Reshaping an antibody against a STAS/SEC14 domain protein

The starting design is an antibody Fv that sits with both its heavy chain (HC) and light chain (LC) against a STAS/SEC14 domain-containing protein from Alteromonadaceae, or possibly one domain of it. All structures and binding effects here come from computer prediction, not from laboratory measurement.

Target: MVNKIPHGTYTLALQGQMVVCDYAGSFNLAGVEALIRDVLALTQHLPRWVLFQRPEPSAAVTFDAVEPMMNGYLAFQQAGCLAVAIVERSFFVHAGKPYRPAALTLEIRIKPDEDELLLWLQEQLHVK

Starting design: VH: EVTLKESGPALVKPTQTLTLTCTFSGFSLSTSGVGVGWIRQPPGKALEWLANILYKDLKLYNPSLKNRLTISKDTSKNQVVLTMTNMDPVDTATYYCARLTLQALDVWGQGTMVTVSS VL: DIQMTQSPSSLSASVGDRVTITCLASEDVIDYLAWYQQKPGKAPKLLIYAADTLESGVPSRFSGSGSGTDYTLTISSLQPEDFATYYCQQGAQLLLTFGGGTKVEIK

Here is the predicted structure of the unmutated complex.
């Protein structure tokens, strides 16, 4: 029986129109669902925003949560998310690629350089 | 009934590429949450996971062997293929395929012994 | 990678004994832990998944417990057919890792 208690730790901060998510540990389905719900709640009054994901090296996801995580990005897009940046600090940041929904058009950019990603997100807010 | 069976060469020379085929029945790799994994076991040694492939081609490899492994599937033939390059005598083992559900390997093939020697 | 340490590596026991085998993970595996039984010359057989869920057809004398990093397989009353090697396996991070195995032998 899959554990229904959310696993994975995260903090969310809203800096203007940028959501900054620091996260660690293994996320199960309940943990991914909680994170998605909290991001949507934090941004519910923002017509346009960007997401900056900063994993610790321990950050990972269970395989049953990979596809729901990718569907979460589609929900973010529908809620005004323009772009997602992920610091390449965990091996698992690329795991979602096969499950990318066809309707998901926002760019998810994964790179090791945190400052490069931050500048890119600021550009997305100003030109979009 | 769910079954899996490994096939491939029993003997491989050092540096050659090993190709193993897992033929399965009773389930489909088009089903969400279902996959096939490959595991090996050197004689008298512990089990070692090699690779998984799940529905929609989510592929995962043992990091210590990633540069040597390729996994693929043919859903229409109910087959999964594992390729392992640059074989060495230390790779002598029994190779298993197994069905992956809920992060556990619930049904295993009988295994196929692969010996690597010149 | 999550490292899995099984202890003991071997044990000797008599029929009827209560046997416990411990699996320690280097990181929280969030109950994504399975136990397998393997007899000589045979493929492994799944006993327990999700830390404590008994696979269909497995005798009720087998049970799993634990959480976080510490997990235990218990055989409440060892039977002659239970002399085998047991493996734990984590699947919490898309990568599977097996423990080194525990051989249960006749005392």
């Amino acid at each position: 029986m899959v554990n229904k208690i959310p696993h994975g730790t995260y903090t969310l901060a809203l800096q203007g129109q940028m959501v900054v998510c620091d996260y660690a540990g293994s996320f199960n389905l309940a943990g991914v669902e909680a994170l998605i719900r909290d991001v949507l709640a934090l941004t519910q009054h923002l017509p346009r925003w960007v997401l900056f994901q900063r994993p610790e090296p321990s950050a990972a996801v269970t395989f049953d949560a990979v596809e729901p995580m990718m569907n979460g990005y589609l929900a973010f897009q529908q809620a005004g998310c323009l772009a997602v940046a992920i610091v390449e600090r965990s091996f698992f940041v690329h795991a979602g690629k096969p499950y990318r929904p066809a309707a998901l058009t926002l760019e998810i950019r994964i790179k090791p350089d945190e400052d490069e990603l931050l500048l890119w997100l600021q550009e997305q807010l100003h030109v979009k | 009934e769910v079954t899996l069976k490994e096939s491939g060469p029993a003997l491989v020379k050092p540096t050659q590429t090993l190709t193993l085929t897992c033929t399965f029945s009773g389930f489909s790799l088009s089903t969400s949450g279902v996959g096939v994994g490959w595991i090996r076991q050197p004689p008298g040694k512990a089990l070692e996971w090699l690779a998984n492939i799940l529905y929609k081609d989510l592929k995962l490899y043992n990091p210590s062997l990633k540069n040597r492994l390729t996994i693929s599937k043919d859903t229409s033939k109910n087959q999964v293929v594992l390729t392992m390059t640059n074989m060495d005598p230390v790779d002598t083992a029994t190779y298993y395929c197994a069905r992956l559900t809920l992060q556990a390997l619930d049904v295993w093939g009988q295994g196929t012994m692969v010996t690597v020697s010149s | 990678d999550i490292q899995m340490t099984q202890s003991p590596s071997s044990l000797s026991a008599s029929v009827g004994d209560r046997v416990t085998i411990t699996c320690l993970a280097s990181e929280d595996v969030i109950d994504y832990l399975a136990w397998y039984q393997q007899k000589p010359g045979k493929a492994p057989k799944l006993l327990i998944y999700a830390a404590d869920t008994l696979e269909s057809g497995v005798p009720s004398r087998f049970s799993g417990s634990g959480s976080g990093t510490d997990y235990t397989l218990t055989i409440s009353s060892l039977q002659p057919e239970d002399f085998a090697t047991y493996y734990c396996q984590q699947g919490a991070q898309l990568l599977l890792t097996f423990g080194g195995g525990t051989k249960v032998e006749i005392k």

Binder residues carry an HC or LC label, and unlabelled residues belong to the target. Numbering is sequential along each chain and follows no antibody scheme.

The target's F63, on a helix, is surrounded by HC L54, HC L100, HC Q103 and LC L94. In CDR-H2, HC Y55 and HC K56 engage the acidic E67 and the ring of Y99, while HC L58 lies against A95, P98 and Y99. CDR-L3 covers F92, CDR-L1 reaches H7, S26, T62 and D64, and CDR-L2 meets M1. Each trial alters the template, meaning the best design so far.

1. The first trial concerns HC S32->K: predicted binding holds about level. The CDR-H1 serine only grazes E67, whereas the longer, positive lysine forms a salt bridge with it. HC L58 also picks up F63. The charge pair may earn little more than it costs to draw both side chains out of water. The template is unchanged.

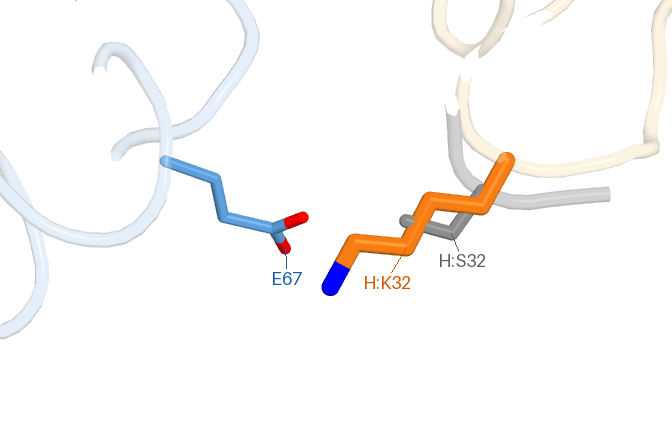
HC S32->K beside E67, with the old side chain gray, the new one orange and the target blue. Throughout, dashed lines are the polar contacts of just the one model drawn; the description keeps to bonds found in a majority of the models.

2. Expected effect on affinity of HC S32->N / LC A92->S: essentially none. The asparagine finds no stable partner, and the new LC serine skims S26, V61 and T62 just as the alanine does. Elsewhere, HC L60 gains contact with F63 and LC T53 loses its hydrogen bond to M1. Neither substitution is kept.

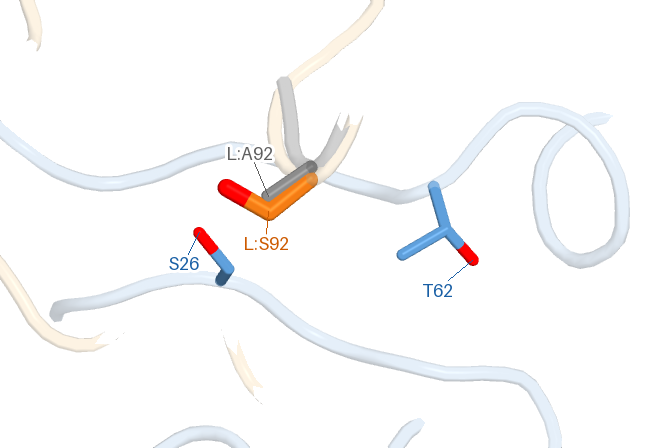
LC A92->S with the target's S26 and T62.

3. When you put HC Y55->V / HC L58->W into the binder, predicted affinity falls sharply. The variant cannot be placed reliably, so only the old contacts offer clues. Valine cannot reproduce the tyrosine's hydrogen bond to E67, and tryptophan may be too bulky for the leucine's place by A95, P98 and Y99. Either could be responsible, and both are dropped.

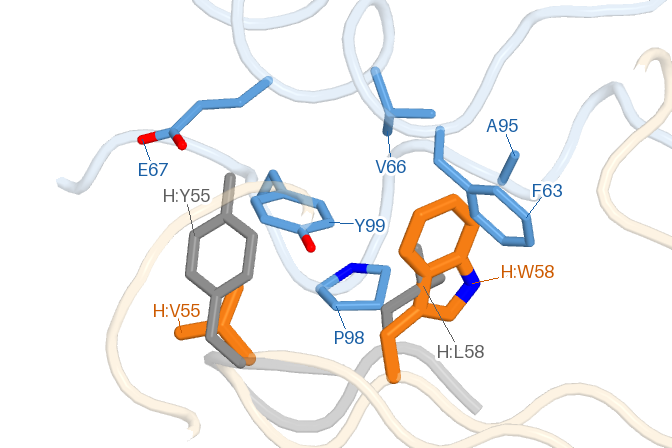
HC Y55->V / HC L58->W among F63, V66, E67, A95, P98 and Y99.

4. This trial concerns HC L58->F / LC Q93->N: predicted binding improves. The phenylalanine keeps P98 and Y99 and trades A95 for F63 and V66, plausibly because a flat ring spans this hydrophobic surface better. The shorter LC N93 stays on F92 but gives up A60 and a hydrogen bond to S26, which bonds to the LC A92 backbone instead. The credit cannot be divided, and both substitutions enter the template.

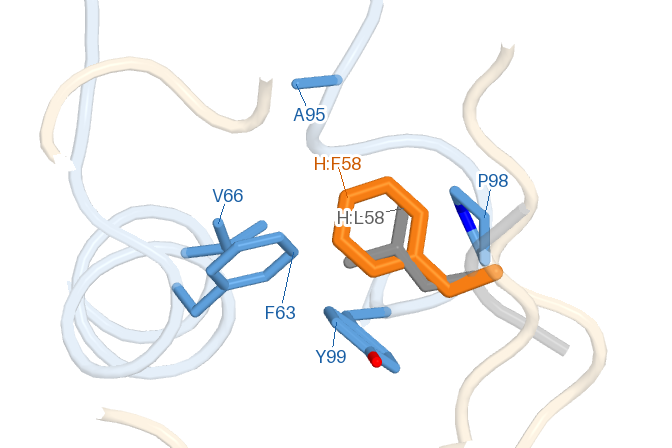
HC L58->F with F63, V66, A95, P98 and Y99.

5. Predicted effect on affinity of HC K56->D / LC L96->W: strongly detrimental. No trustworthy arrangement of the complex emerges. In the template, the lysine pairs with E67 and leans on Y99, so aspartate would probably set one negative charge against another. The leucine only brushes F63, and tryptophan might crowd that spot. The template stands.

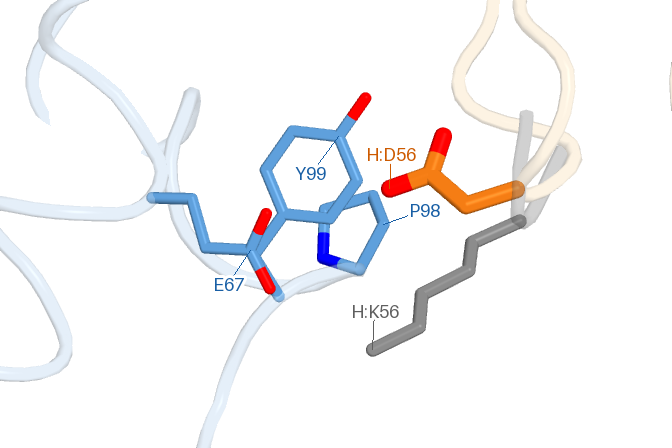
HC K56->D laid onto the template's pose, near E67, P98 and Y99.

6. With HC N52->R / LC L95->I in the binder, computed affinity drops steeply. The asparagine has only a glancing contact with F63, and arginine makes no lasting contact at all. Isoleucine meets F92 as leucine does. However, HC F58 loses V66, HC L60 loses F63, and HC Y55 loses its backbone hydrogen bond to Y99, suggesting that the large arginine disturbs CDR-H2. Both are discarded.

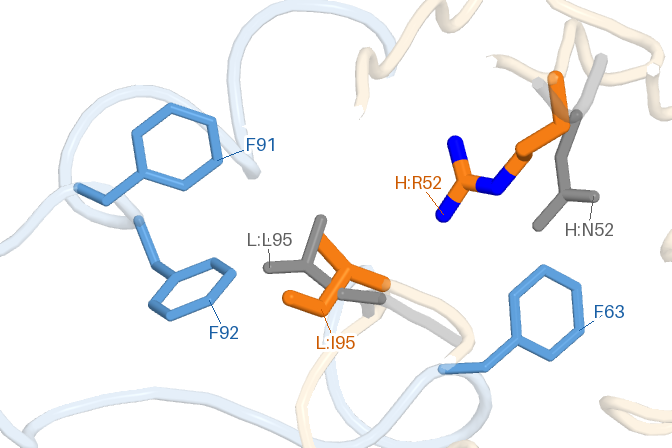
HC N52->R / LC L95->I with F63, F91 and F92.

7. Here the substitutions are HC K56->F / LC Y32->N: predicted binding worsens greatly. The variant's position on the target is uncertain. Phenylalanine lacks the charge for the lysine's salt bridge to E67, and asparagine is probably too short to rest on T62 and hydrogen bond to D64 as the tyrosine does. Neither goes forward.

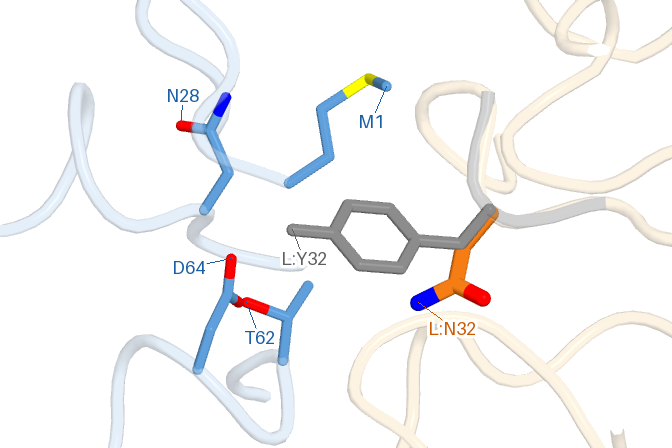
LC Y32->N laid onto the template's pose, with M1, N28, T62 and D64.

8. Modelled effect on affinity of HC L54->V / LC D31->Y: detrimental. The tyrosine reaches V2, where the aspartate has no regular partner. Valine still touches F63, as the leucine does, but HC L60 and HC L100 both lose that ring. A looser fit around F63 may outweigh the gain at the edge, and the template stays.

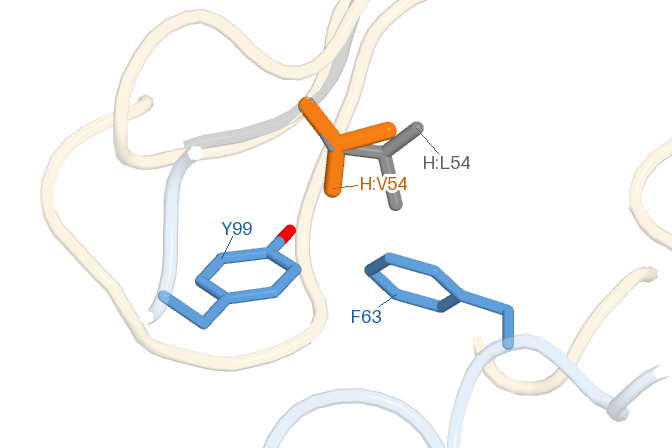
HC L54->V beside F63 and Y99.

9. When you put HC Y55->R into the binder, predicted affinity rises. Arginine turns the tyrosine's hydrogen bond with E67 into a salt bridge, while preserving both the backbone hydrogen bond to Y99 and the packing against it. A long side chain with a positive tip seems well suited to an aromatic ring next to an acid. Although LC Y32 loses its hydrogen bond to D64, this lone substitution brings a net gain and joins the template.

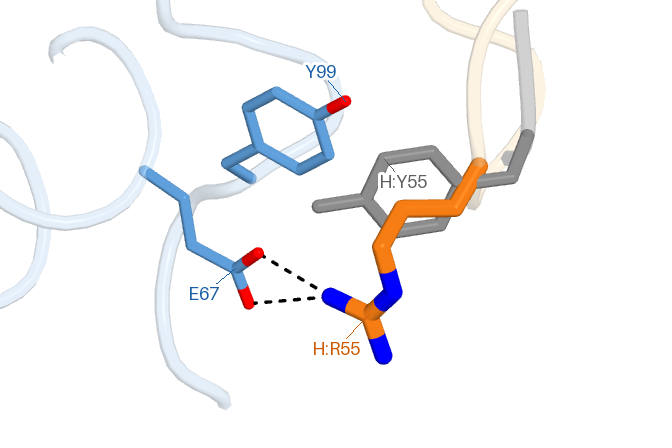
HC Y55->R with E67 and Y99.

10. This trial examines LC I30->D / LC D31->L: computed binding becomes much worse. The isoleucine lies against H7 and S26. Its replacement keeps H7 and adds a backbone hydrogen bond there, but leaves S26, while LC L31 simply takes over the contact with V2. LC L94 also loses a backbone hydrogen bond with V61. Partly burying a charge at LC position 30 may be costly, though the contacts do not explain so large a fall. The pair is set aside.

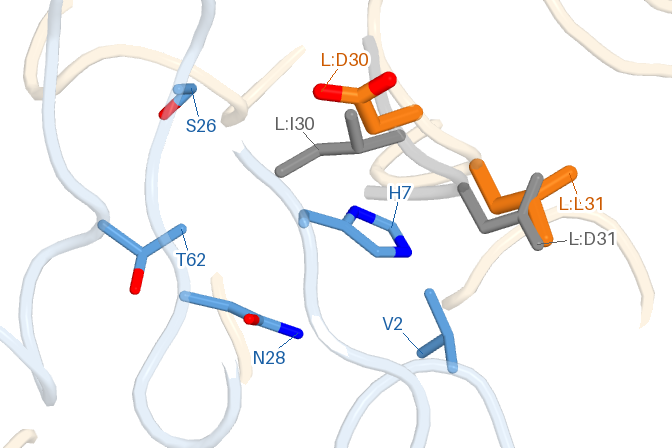
LC I30->D / LC D31->L among V2, H7, S26, N28 and T62.

11. Predicted effect on affinity of HC G33->N / HC L54->Y: beneficial. The glycine scarcely reaches D64, whereas asparagine fits against both F63 and D64. Tyrosine takes over the leucine's contact with F63, offering one aromatic ring to another. HC N52 and HC L100 lose F63, while LC I30 gains N28 and LC Y32 gains a hydrogen bond to T62. The larger side chains may fill the space around F63 better, but neither is tested alone. Both enter the template.

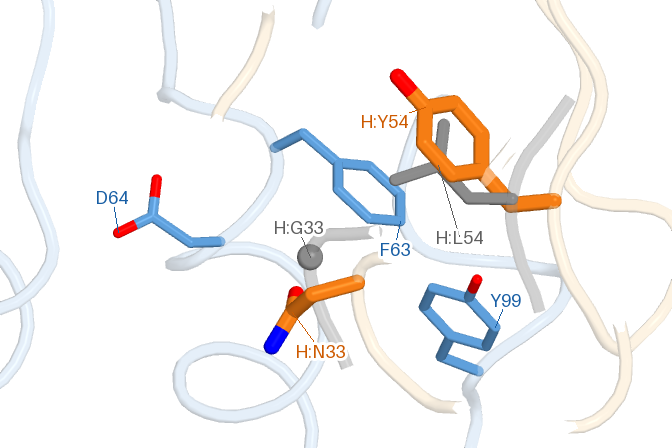
HC G33->N / HC L54->Y with F63, D64 and Y99.

12. Put LC Y32->N / LC A92->G into the binder, and expected affinity falls. In this template the tyrosine contacts V2, T62 and D64 and hydrogen bonds to the latter two, while asparagine hardly reaches T62. Glycine replaces the alanine's faint contacts with a backbone hydrogen bond to S26, apparently too little to compensate. The template is retained.

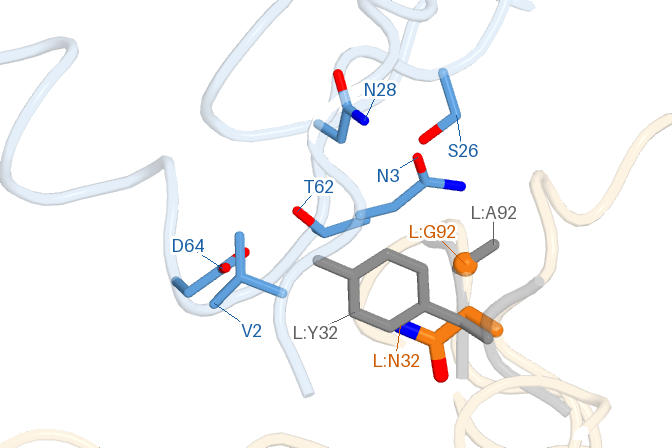
LC Y32->N / LC A92->G among V2, N3, S26, N28, T62 and D64.

13. The substitutions here are HC Y54->T / HC F58->V: predicted binding worsens severely. Threonine loses the tyrosine's hold on F63. Valine keeps P98 and Y99 but not the phenylalanine's contacts with F63, V66 and A95, and HC R55 comes away from Y99 too. Two short, branched side chains probably leave gaps where the rings were. Neither is adopted.

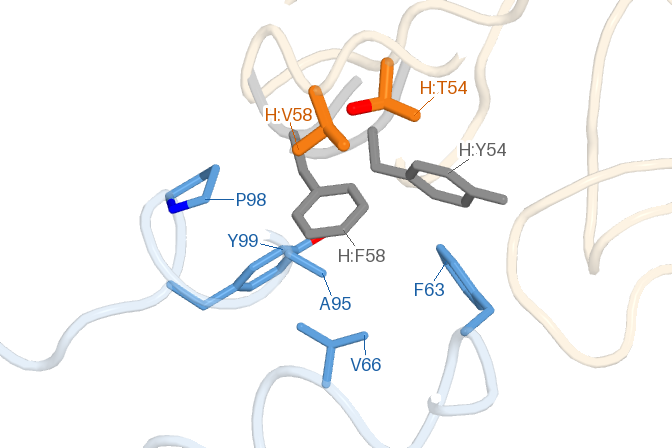
HC Y54->T / HC F58->V with F63, V66, A95, P98 and Y99.

14. Computed effect on affinity of HC F58->V / LC L95->R: highly detrimental. This time valine retains F63 along with P98 and Y99, but again misses V66 and A95. Arginine keeps the leucine's contact with F92 and adds F91, yet it brings a charge to a hydrophobic patch. Either change could account for the loss, and both are left out.

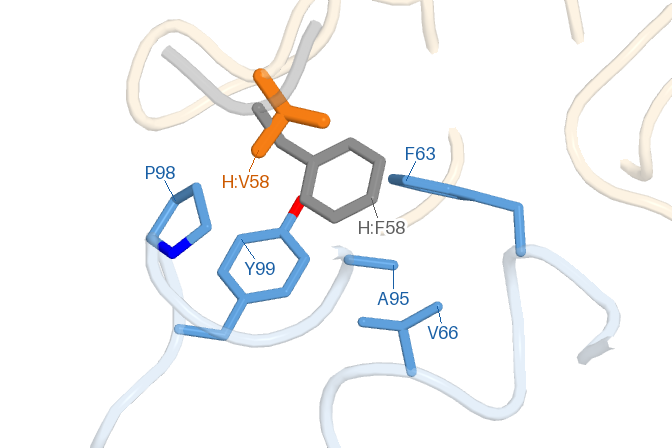
HC F58->V beside F63, V66, A95, P98 and Y99.

15. When you put HC Q103->L into the binder, predicted affinity falls a long way. The CDR-H3 glutamine rests against F63, and with leucine there is no dependable model of the complex. That contact does not explain the result, since leucine usually suits an aromatic neighbour. The glutamine's shape or polar tip may support the loop, and it stays in the template.

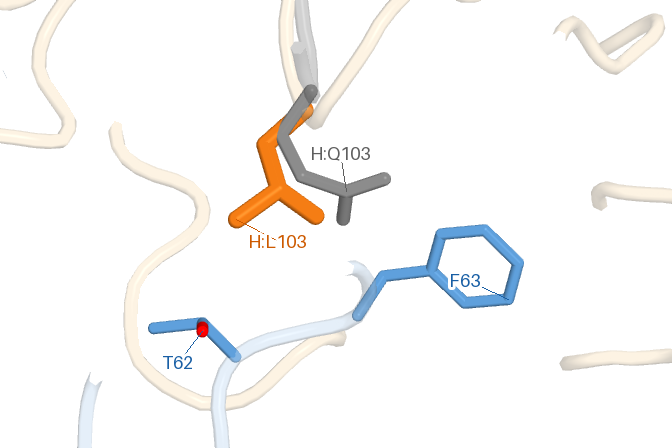
HC Q103->L laid onto the template's pose, near T62 and F63.

16. This trial concerns LC N93->M / LC L94->N: modelled binding is far worse. Both original residues touch F92, and the leucine also reaches F63, while the variant finds no convincing placement. A polar asparagine between two phenylalanines is a likely cause, although the methionine may contribute. Neither is kept.

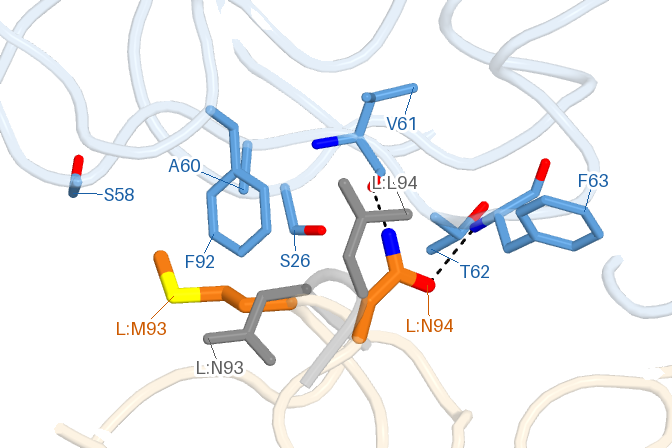
LC N93->M / LC L94->N among S26, S58, A60, V61, T62, F63 and F92.

The best design is the template from trial 11, which is predicted to bind far better than the start and has a confidently modelled interface. It carries HC G33->N / HC L54->Y / HC Y55->R / HC L58->F / LC Q93->N.

Final design: VH: EVTLKESGPALVKPTQTLTLTCTFSGFSLSTSNVGVGWIRQPPGKALEWLANIYRKDFKLYNPSLKNRLTISKDTSKNQVVLTMTNMDPVDTATYYCARLTLQALDVWGQGTMVTVSS VL: DIQMTQSPSSLSASVGDRVTITCLASEDVIDYLAWYQQKPGKAPKLLIYAADTLESGVPSRFSGSGSGTDYTLTISSLQPEDFATYYCQQGANLLLTFGGGTKVEIK

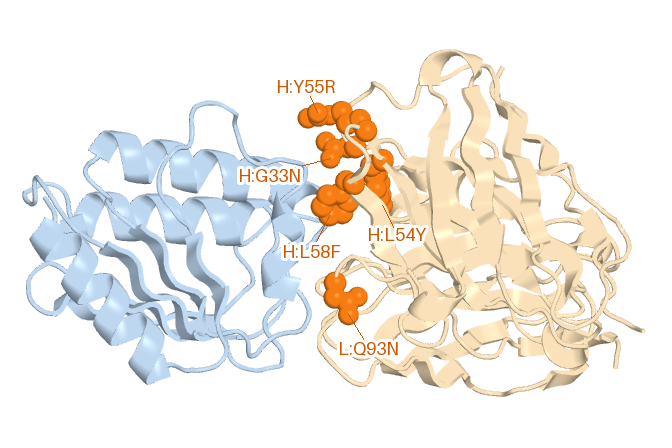
The whole final complex, with the target pale blue, the binder pale orange and side chains that differ from the start as orange spheres.

The predictions favor a binder that closely surrounds F63, here with HC N33, HC Y54, HC F58, HC Q103 and LC L94. Aromatic rings at HC positions 54 and 58 feature in the improved designs, with HC F58 stretching across to V66, A95, P98 and Y99. These preferences come from paired substitutions. The cleanest evidence supports glutamine over leucine at HC position 103, and arginine at HC position 55, where it serves both E67 and Y99. Placement seems to matter, since a salt bridge to E67 from HC position 32 brings no predicted gain.

Around that core, the predictions favor keeping lysine at HC position 56, tyrosine at LC position 32 for T62 and D64, isoleucine at LC position 30 for H7 and S26, and leucines at LC positions 94 and 95 for F92. They disfavor designs that shrink HC positions 54 or 58, remove the positive charge at HC position 56, add bulk at HC position 52 or LC position 96, or bring polar or charged side chains into those hydrophobic LC contacts.